The target is the NADPH-dependent FMN reductase-like domain-containing protein.

Target sequence: MEILTILGSPHDPAVSTILAHQLIKGAQAAANHVTIFDAGHHPLAPVKMDADNHLLPGDAVTERLLDQMVAADLIVFATPMFYYGMSSQMKAVIDHMGERDEQLHDDKQAILVASAPHNDFDPLKSEFKAIFDHLGWKFAGQVLAGKETTPHHLRFYPDLAYELGKSLN

Starting binder sequence: MEKLTFSVPRFPASVDPEALVDEYGLREDLDPEVTVTSEPNGDSDDETVELTVTVDGEISEDLYRRARRLYVSLLRERRAAR

In silico complex, binder last:
């Protein structure tokens, strides 16, 4: 499969980014082709609209990312949770998807990878599931790492991410 | 005391996840509490559910390895149902 991984964290090191790389490692072990876009460190400009409420095209980087999203079989969204939502850097990616809404409909899978200082992922997950349902995308998996520090917990989510990636064909 | 939680969306409703939990022996130890829950996907697909497994309590290294193998098996069952 052609897999696009979008990283939304503006921070180094970031738990969500570490988990995404474990998922990529698993996916590559299963002979998938993986492309990475680091929106966290290379933020897209906010969307702009014309006087008739049509989205204006983004810059060249944004349009290339949207081309990659249209071409991908599966998209991984890896974001920290900030105030129960995705990062602002990830939100800019999501907002620009409106430029290609028709082309993005159907025939895709999506994975959510997230980290939080707590264990309440329901608002974040509900927002992503609503986006996936709108586009007709299949929700293929999740890795949601909360605030636990036990040795098995710290090891468990990277192990899940790897196995989820390895399960992709 | 530890808590491991994992979920598999779009898990086939025709497969009994409790049978897989038992096959991998997650309840053979007395301390950890193993909970299996299923929720609708919310997209009128009644052939699949969102499956969640929680292992809560004293988790040995052997139990951890069995939980990881269960996760792999759950992913395999979903793939086989496609």
């Amino acid at each position: 499969m052609e897999i696009l991984t979008i990283l939304g964290s503006p921070h180094d090191p970031a738990v969500s980014t570490i988990l995404a790389h474990q998922l990529i490692k698993g996916a590559q072990a299963a002979a998938n082709h993986v492309t990475i876009f680091d929106a966290g460190h290379h933020p897209l400009a906010p969307v702009k609209m014309d006087a008739d409420n049509h989205l204006l095209p983004g810059d060249a980087v944004t349009e290339r990312l949207l081309d990659q999203m249209v071409a991908a079989d599966l998209i991984v969204f890896a974001t920290p949770m900030f105030y129960y939502g995705m990062s602002s850097q990830m939100k800019a990616v999501i907002d620009h998807m409106g430029e290609r809404d028709e082309q993005l409909h159907d025939d895709k899978q999506a994975i959510l990878v997230a980290s939080a200082p707590h264990n309440d992922f329901d608002p974040l997950k509900s927002e992503f599931k609503a986006i996936f349902d709108h586009l007709g995308w299949k929700f293929a998996g999740q890795v949601l790492a909360g605030k636990e520090t036990t040795p098995h917990h710290l090891r468990f989510y990277p192990d899940l991410a790897y196995e989820l990636g390895k399960s992709l064909n | 005391m530890e808590k491991l939680t994992f979920s598999v969306p779009r898990f086939p409703a025709s497969v009994d996840p409790e049978a897989l939990v038992d096959e991998y022996g997650l309840r053979e130890d007395l301390d950890p509490e193993v909970t299996v829950t299923s929720e609708p996907n919310g997209d009128s697909d009644d052939e699949t559910v969102e499956l969640t497994v929680t292992v809560d309590g004293e988790i040995s290294e052997d139990l951890y390895r069995r939980a990881r193998r269960l996760y792999v098996s759950l992913l395999r069952e979903r793939r086989a149902a496609r």

All structures and binding effects described here are computed estimates that await testing by experiment.

The first design carries p.Glu2Gln, in a binder loop, and is predicted to impair binding relative to the starting sequence. Glu2 hydrogen-bonds to target Thr150 and His152, whereas glutamine bonds to the backbone of target Thr149 and rests against Thr150 and Pro151. Losing the hold on His152 may explain the cost, and the start remains the parent sequence.

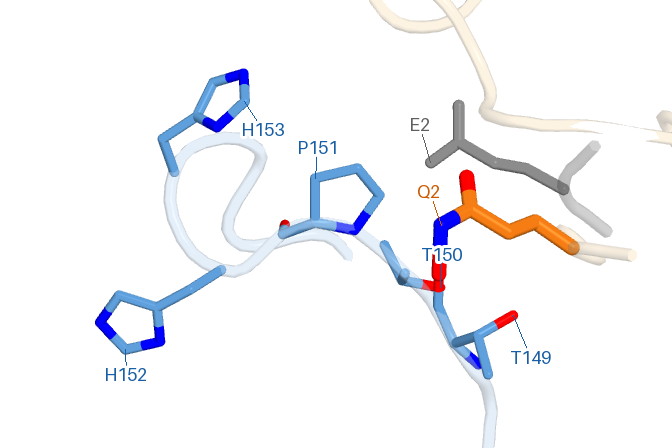
The p.Glu2Gln swap, with the old side chain in gray, the new in orange and target Thr149 to His153 in blue. In every panel, a dashed line is a polar contact in that particular model; the text goes by what most predictions agree on, which may be fewer bonds.

With p.Leu75Ser, in the binder's second helix, predicted affinity falls sharply. Leucine lies against target Leu164 and Ser167, but serine finds no lasting partner. A small polar side chain probably leaves this partly hydrophobic patch uncovered, so leucine stays.

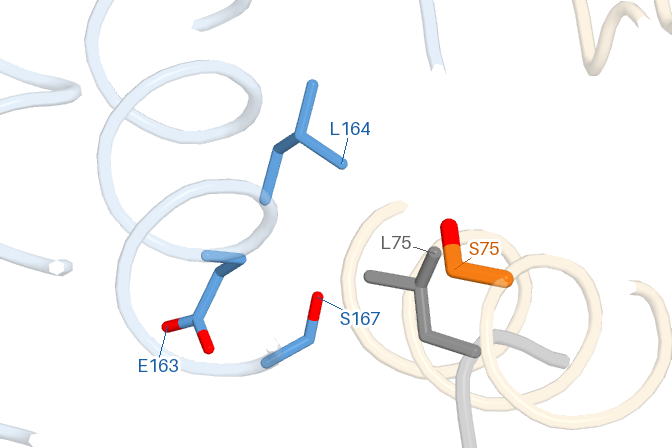
The p.Leu75Ser swap beside target Glu163, Leu164 and Ser167.

The swap p.Arg10Ile, in the binder's first strand, is predicted to impair binding and is discarded. Arginine leans on target Lys138, while isoleucine keeps no stable contact, perhaps because it is too short. Binder Glu2 and Glu61 also lose contacts with target His152.

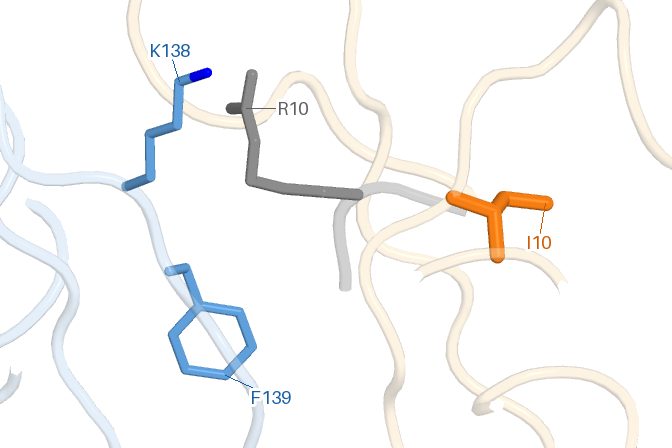
The p.Arg10Ile swap with target Lys138 and Phe139.

Introducing p.Arg68Pro into the second helix makes predicted affinity fall steeply. Salt bridges to target Asp159 and Glu163 give way to a contact with target Phe156, and binder Tyr64 loses its hydrogen bond to Asp159. Proline lacks a backbone amide hydrogen and may distort the helix as well as removing the charge. The parent sequence stands.

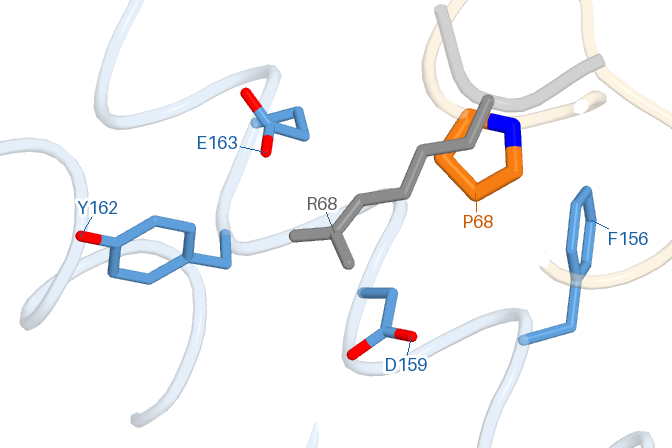
The p.Arg68Pro swap with target Phe156, Asp159, Tyr162 and Glu163.

In the first strand, p.Pro9Ser leaves predicted affinity about the same and is not adopted. Serine retains proline's contact with target Phe139 but not that with Gly141. Binder Glu50 also loses its salt bridges to target Lys125 and Lys129, suggesting that these charge pairs are dispensable here.

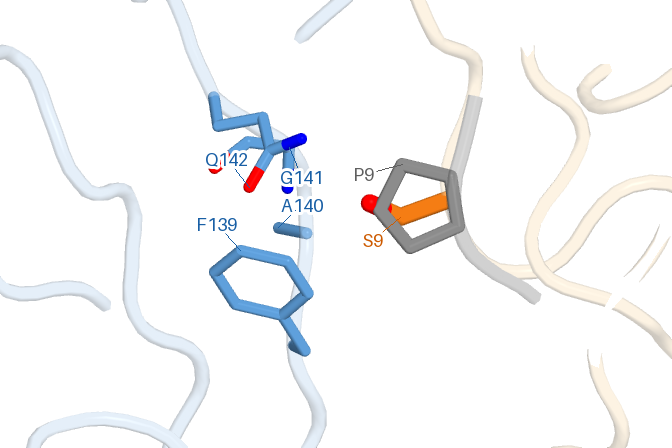
The p.Pro9Ser swap alongside target Phe139 to Gln142.

A design combining p.Arg10Trp, p.Arg68Phe and p.Leu75Lys is predicted to impair binding severely and is dropped. The original residues meet target Lys138, the acidic Asp159 and Glu163, and the patch around Leu164, respectively. The altered binder cannot be placed reliably on the target, so its contacts are unknown and no single swap can be blamed.

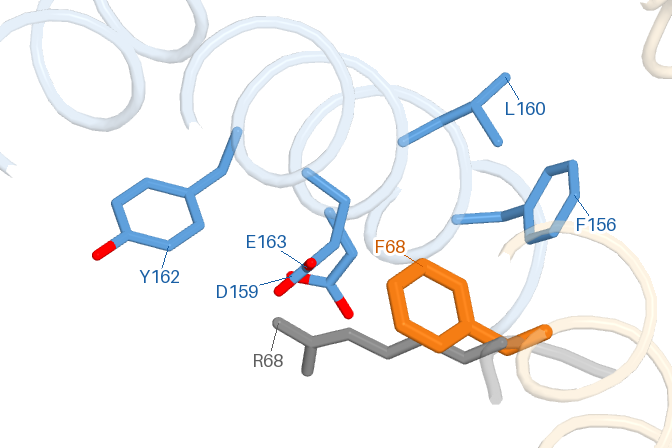
The p.Arg68Phe swap with target Phe156, Asp159, Leu160, Tyr162 and Glu163.

The first-strand swap p.Ser7Thr is predicted to improve binding, and this design becomes the parent sequence. Like serine, threonine touches and hydrogen-bonds to target Gln142, so the contacts do not explain the gain. Its β-branched side chain generally favors strands and may steady this one.

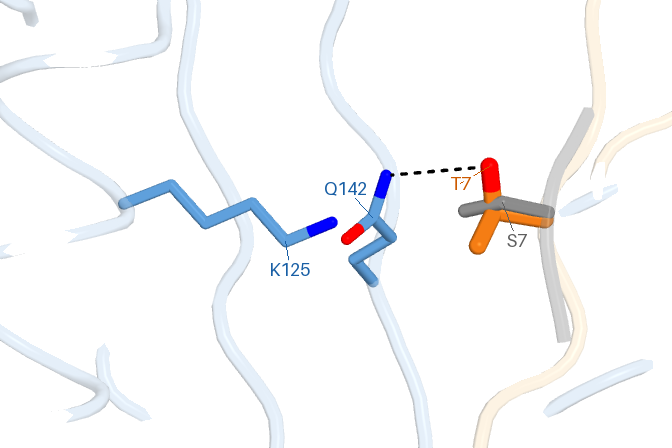
The p.Ser7Thr swap with target Lys125 and Gln142.

On this new parent sequence, p.Thr5Ser has no appreciable effect on predicted binding and is set aside. Either residue only grazes target Phe156, Tyr157 and Leu160 from the first strand, so threonine's methyl group seems to contribute little.

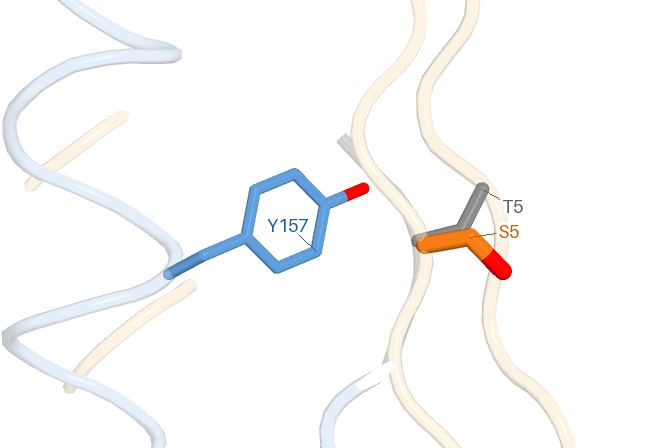
The p.Thr5Ser swap near target Tyr157.

When p.Gly42Lys, p.Tyr71Ile and p.Arg78Trp are made together, predicted affinity falls far below that of the parent sequence, which is retained. In the second helix, Ile71 keeps tyrosine's contact with target Leu160 but not Glu163, and Trp78 loses arginine's hydrogen bond to the backbone of target Ala140. In a binder loop, Lys42 gives up glycine's faint contact with target Asp133. The binder also shifts on the target, and the individual costs cannot be separated.

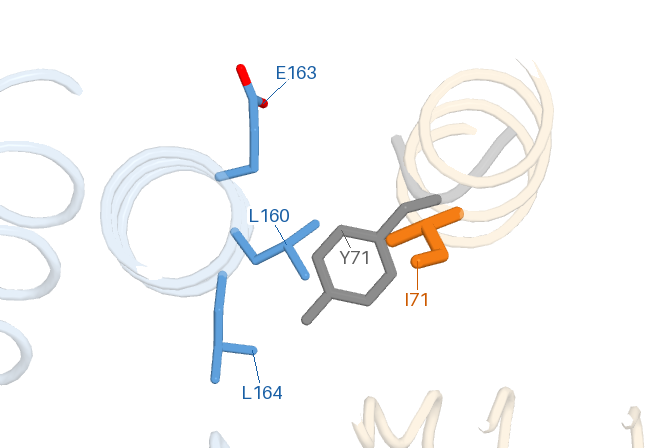
The p.Tyr71Ile swap with target Leu160, Glu163 and Leu164.

With p.Arg68His, predicted affinity holds roughly level, and the parent sequence is unchanged. Histidine forgoes the salt bridges to target Asp159 and Glu163 but sits against both residues. Positive charge therefore seems optional here, and the earlier proline penalty more likely reflects a disturbed helix or lost packing.

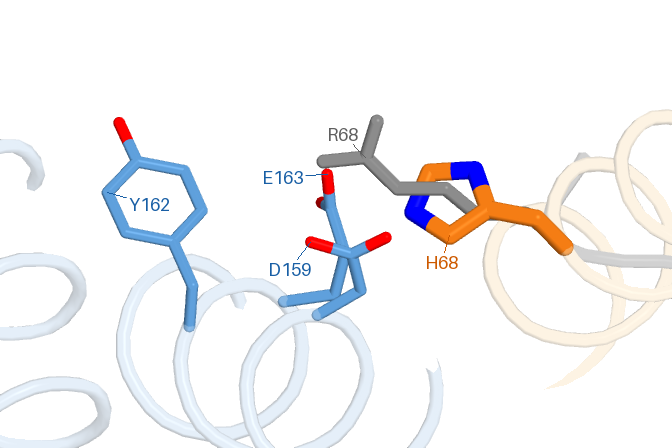
The p.Arg68His swap with target Asp159, Tyr162 and Glu163.

Together, p.Arg10Val, p.Glu50Gln and p.Glu61Asp are predicted to impair binding, and none is kept. Binder Val10 loses touch with target Lys138. In the third strand, Gln50 trades salt bridges with target Lys125 and Lys129 for a glancing contact with Phe139. In the second helix, the shorter Asp61 still pairs with target Arg155 but no longer hydrogen-bonds to His152. Any of these losses, or the accompanying movement of the binder, could contribute.

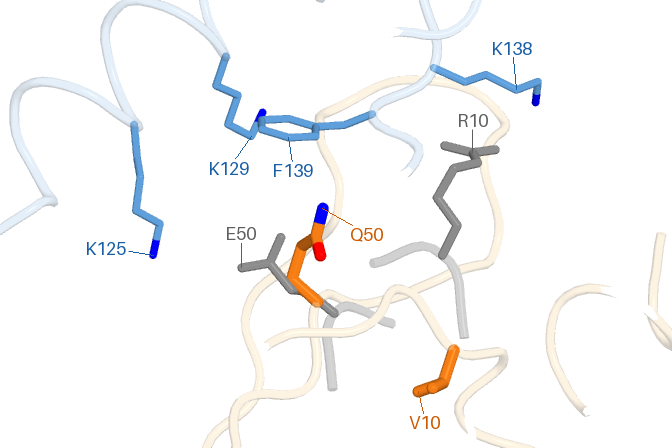
The p.Glu50Gln and p.Arg10Val swaps with target Lys125, Lys129, Lys138 and Phe139.

The next design combines p.Leu4Ile, p.Thr5Ser and p.Arg68His, and predicted affinity rises. In the first strand, Leu4 meets only target Phe156, whereas Ile4 also reaches His153 and Tyr157. Binder Ser5 turns a marginal contact into a backbone hydrogen bond with target Tyr157, and binder His68 again rests against target Asp159 and Glu163 without salt bridges. Elsewhere, binder Ala67 and Glu50 gain contacts with target Phe156 and Phe139, respectively, while binder Glu2 loses its hold on target His152. A closer fit around the aromatic residues is a plausible cause. Although the swaps at positions 5 and 68 are neutral separately, p.Leu4Ile is untested alone, so the credit belongs to the combination. All three enter the parent sequence.

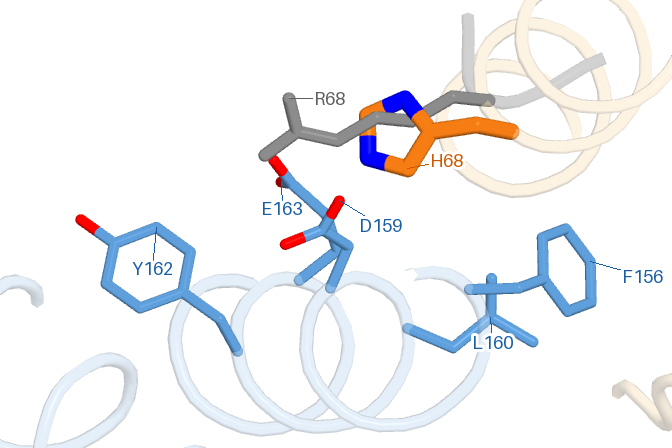
The p.Arg68His swap with target Phe156, Asp159, Leu160, Tyr162 and Glu163.

The swap p.Lys3Arg, in the first strand, makes little difference to predicted binding and is not carried forward. Lysine skims target Asn119, His153 and Tyr157, while arginine settles against Asn119, a contact that apparently adds little.

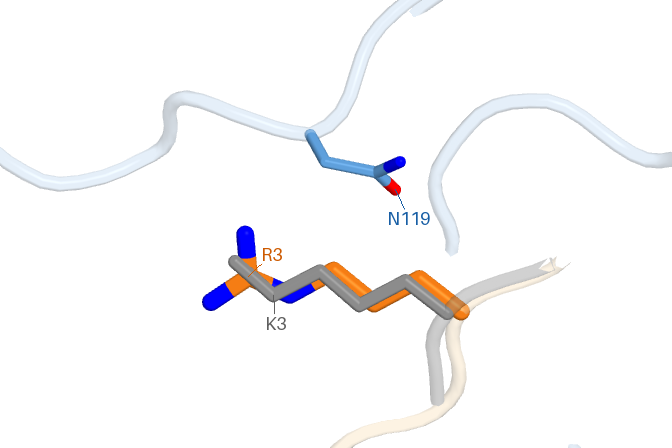
The p.Lys3Arg swap near target Asn119.

Combining p.Phe6Met, p.Pro32Val and p.Glu77Ile is predicted to impair binding, so the parent sequence stands. In the first strand, Phe6 spans target Phe156 and Leu160, but methionine reaches only Phe156. Binder positions 32, in a loop, and 77, in the second helix, have no persistent target contact before or after. Losing the broad aromatic ring may be the cause, although the other swaps could affect the fold.

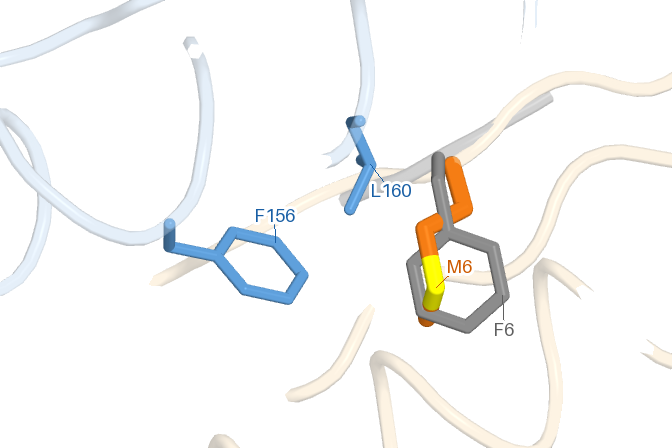
The p.Phe6Met swap with target Phe156 and Leu160.

After p.Arg79Lys, in the second helix, predicted affinity is essentially unchanged, and arginine is retained. Arginine only brushes target Asn169, and lysine lies just as lightly by Ser167 and Asn169, consistent with a peripheral position.

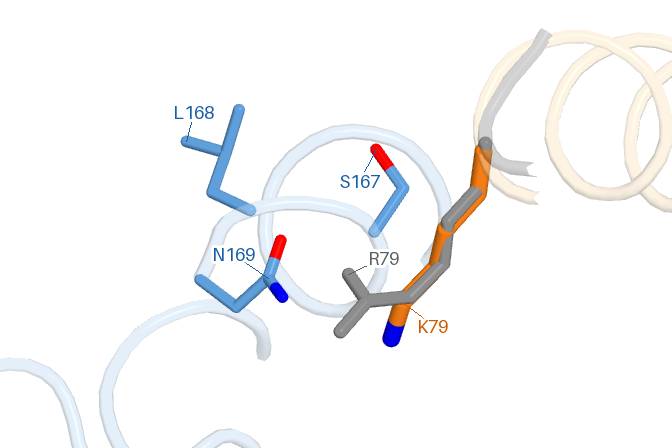
The p.Arg79Lys swap with target Ser167, Leu168 and Asn169.

At the binder's C-terminus, p.Arg82Gln is predicted neither to improve nor to impair binding, and is left out. Arginine's fleeting contact with target Asn169 disappears, and binder Tyr64 gains a hydrogen bond to target His153, with no evident net effect.

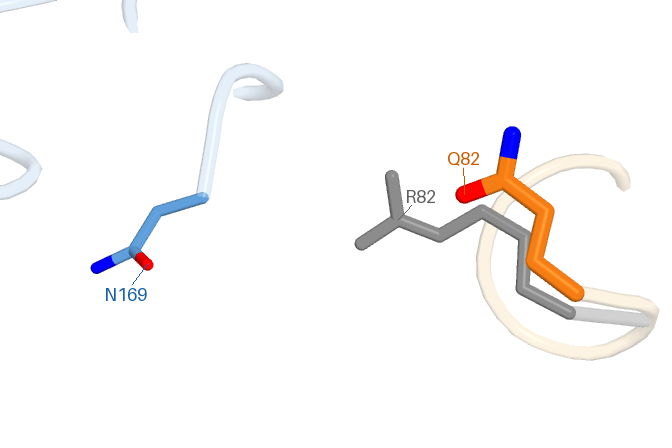
The p.Arg82Gln swap near target Asn169.

The best design overall carries p.Leu4Ile, p.Thr5Ser, p.Ser7Thr and p.Arg68His. Its predicted binding is far better than that of the start, and its interface is modelled with confidence.

Final binder sequence: MEKISFTVPRFPASVDPEALVDEYGLREDLDPEVTVTSEPNGDSDDETVELTVTVDGEISEDLYRRAHRLYVSLLRERRAAR

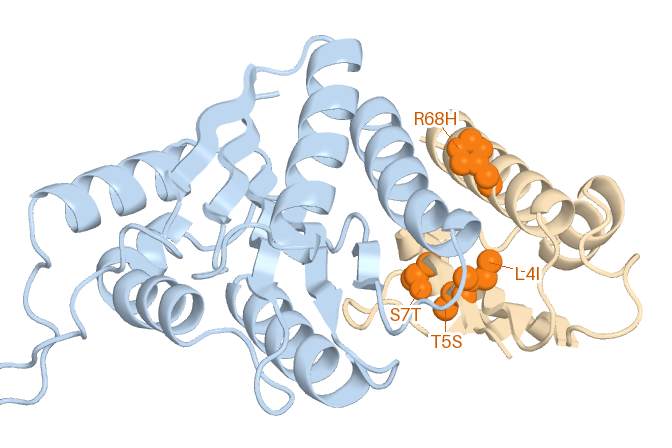
The whole final complex, with the target in pale blue, the binder in pale orange and side chains that differ from the start as orange spheres.

The predictions favor a binder whose first strand and second helix cover the target's hydrophobic surface at Phe156, Tyr157, Leu160 and Leu164. Aliphatic and aromatic side chains do this work, namely binder Ile4, Phe6, Tyr64, Tyr71 and Leu75, with the most direct evidence for leucine at 75. Along the strand, threonine is preferred to serine at position 7, facing target Gln142, and the backbone at position 5 bonds to target Tyr157. Binder position 68 accepts arginine or histidine against target Asp159 and Glu163, while glutamate is favored over glutamine at position 2 and arginine over isoleucine at position 10.

The predictions argue against proline at binder position 68 and a small polar residue at 75. Replacing binder Phe6, Tyr71 or Arg78 also looks risky, though that evidence comes only from combined swaps. The modest changes tried at binder positions 3, 79 and 82 are tolerated but bring no predicted gain.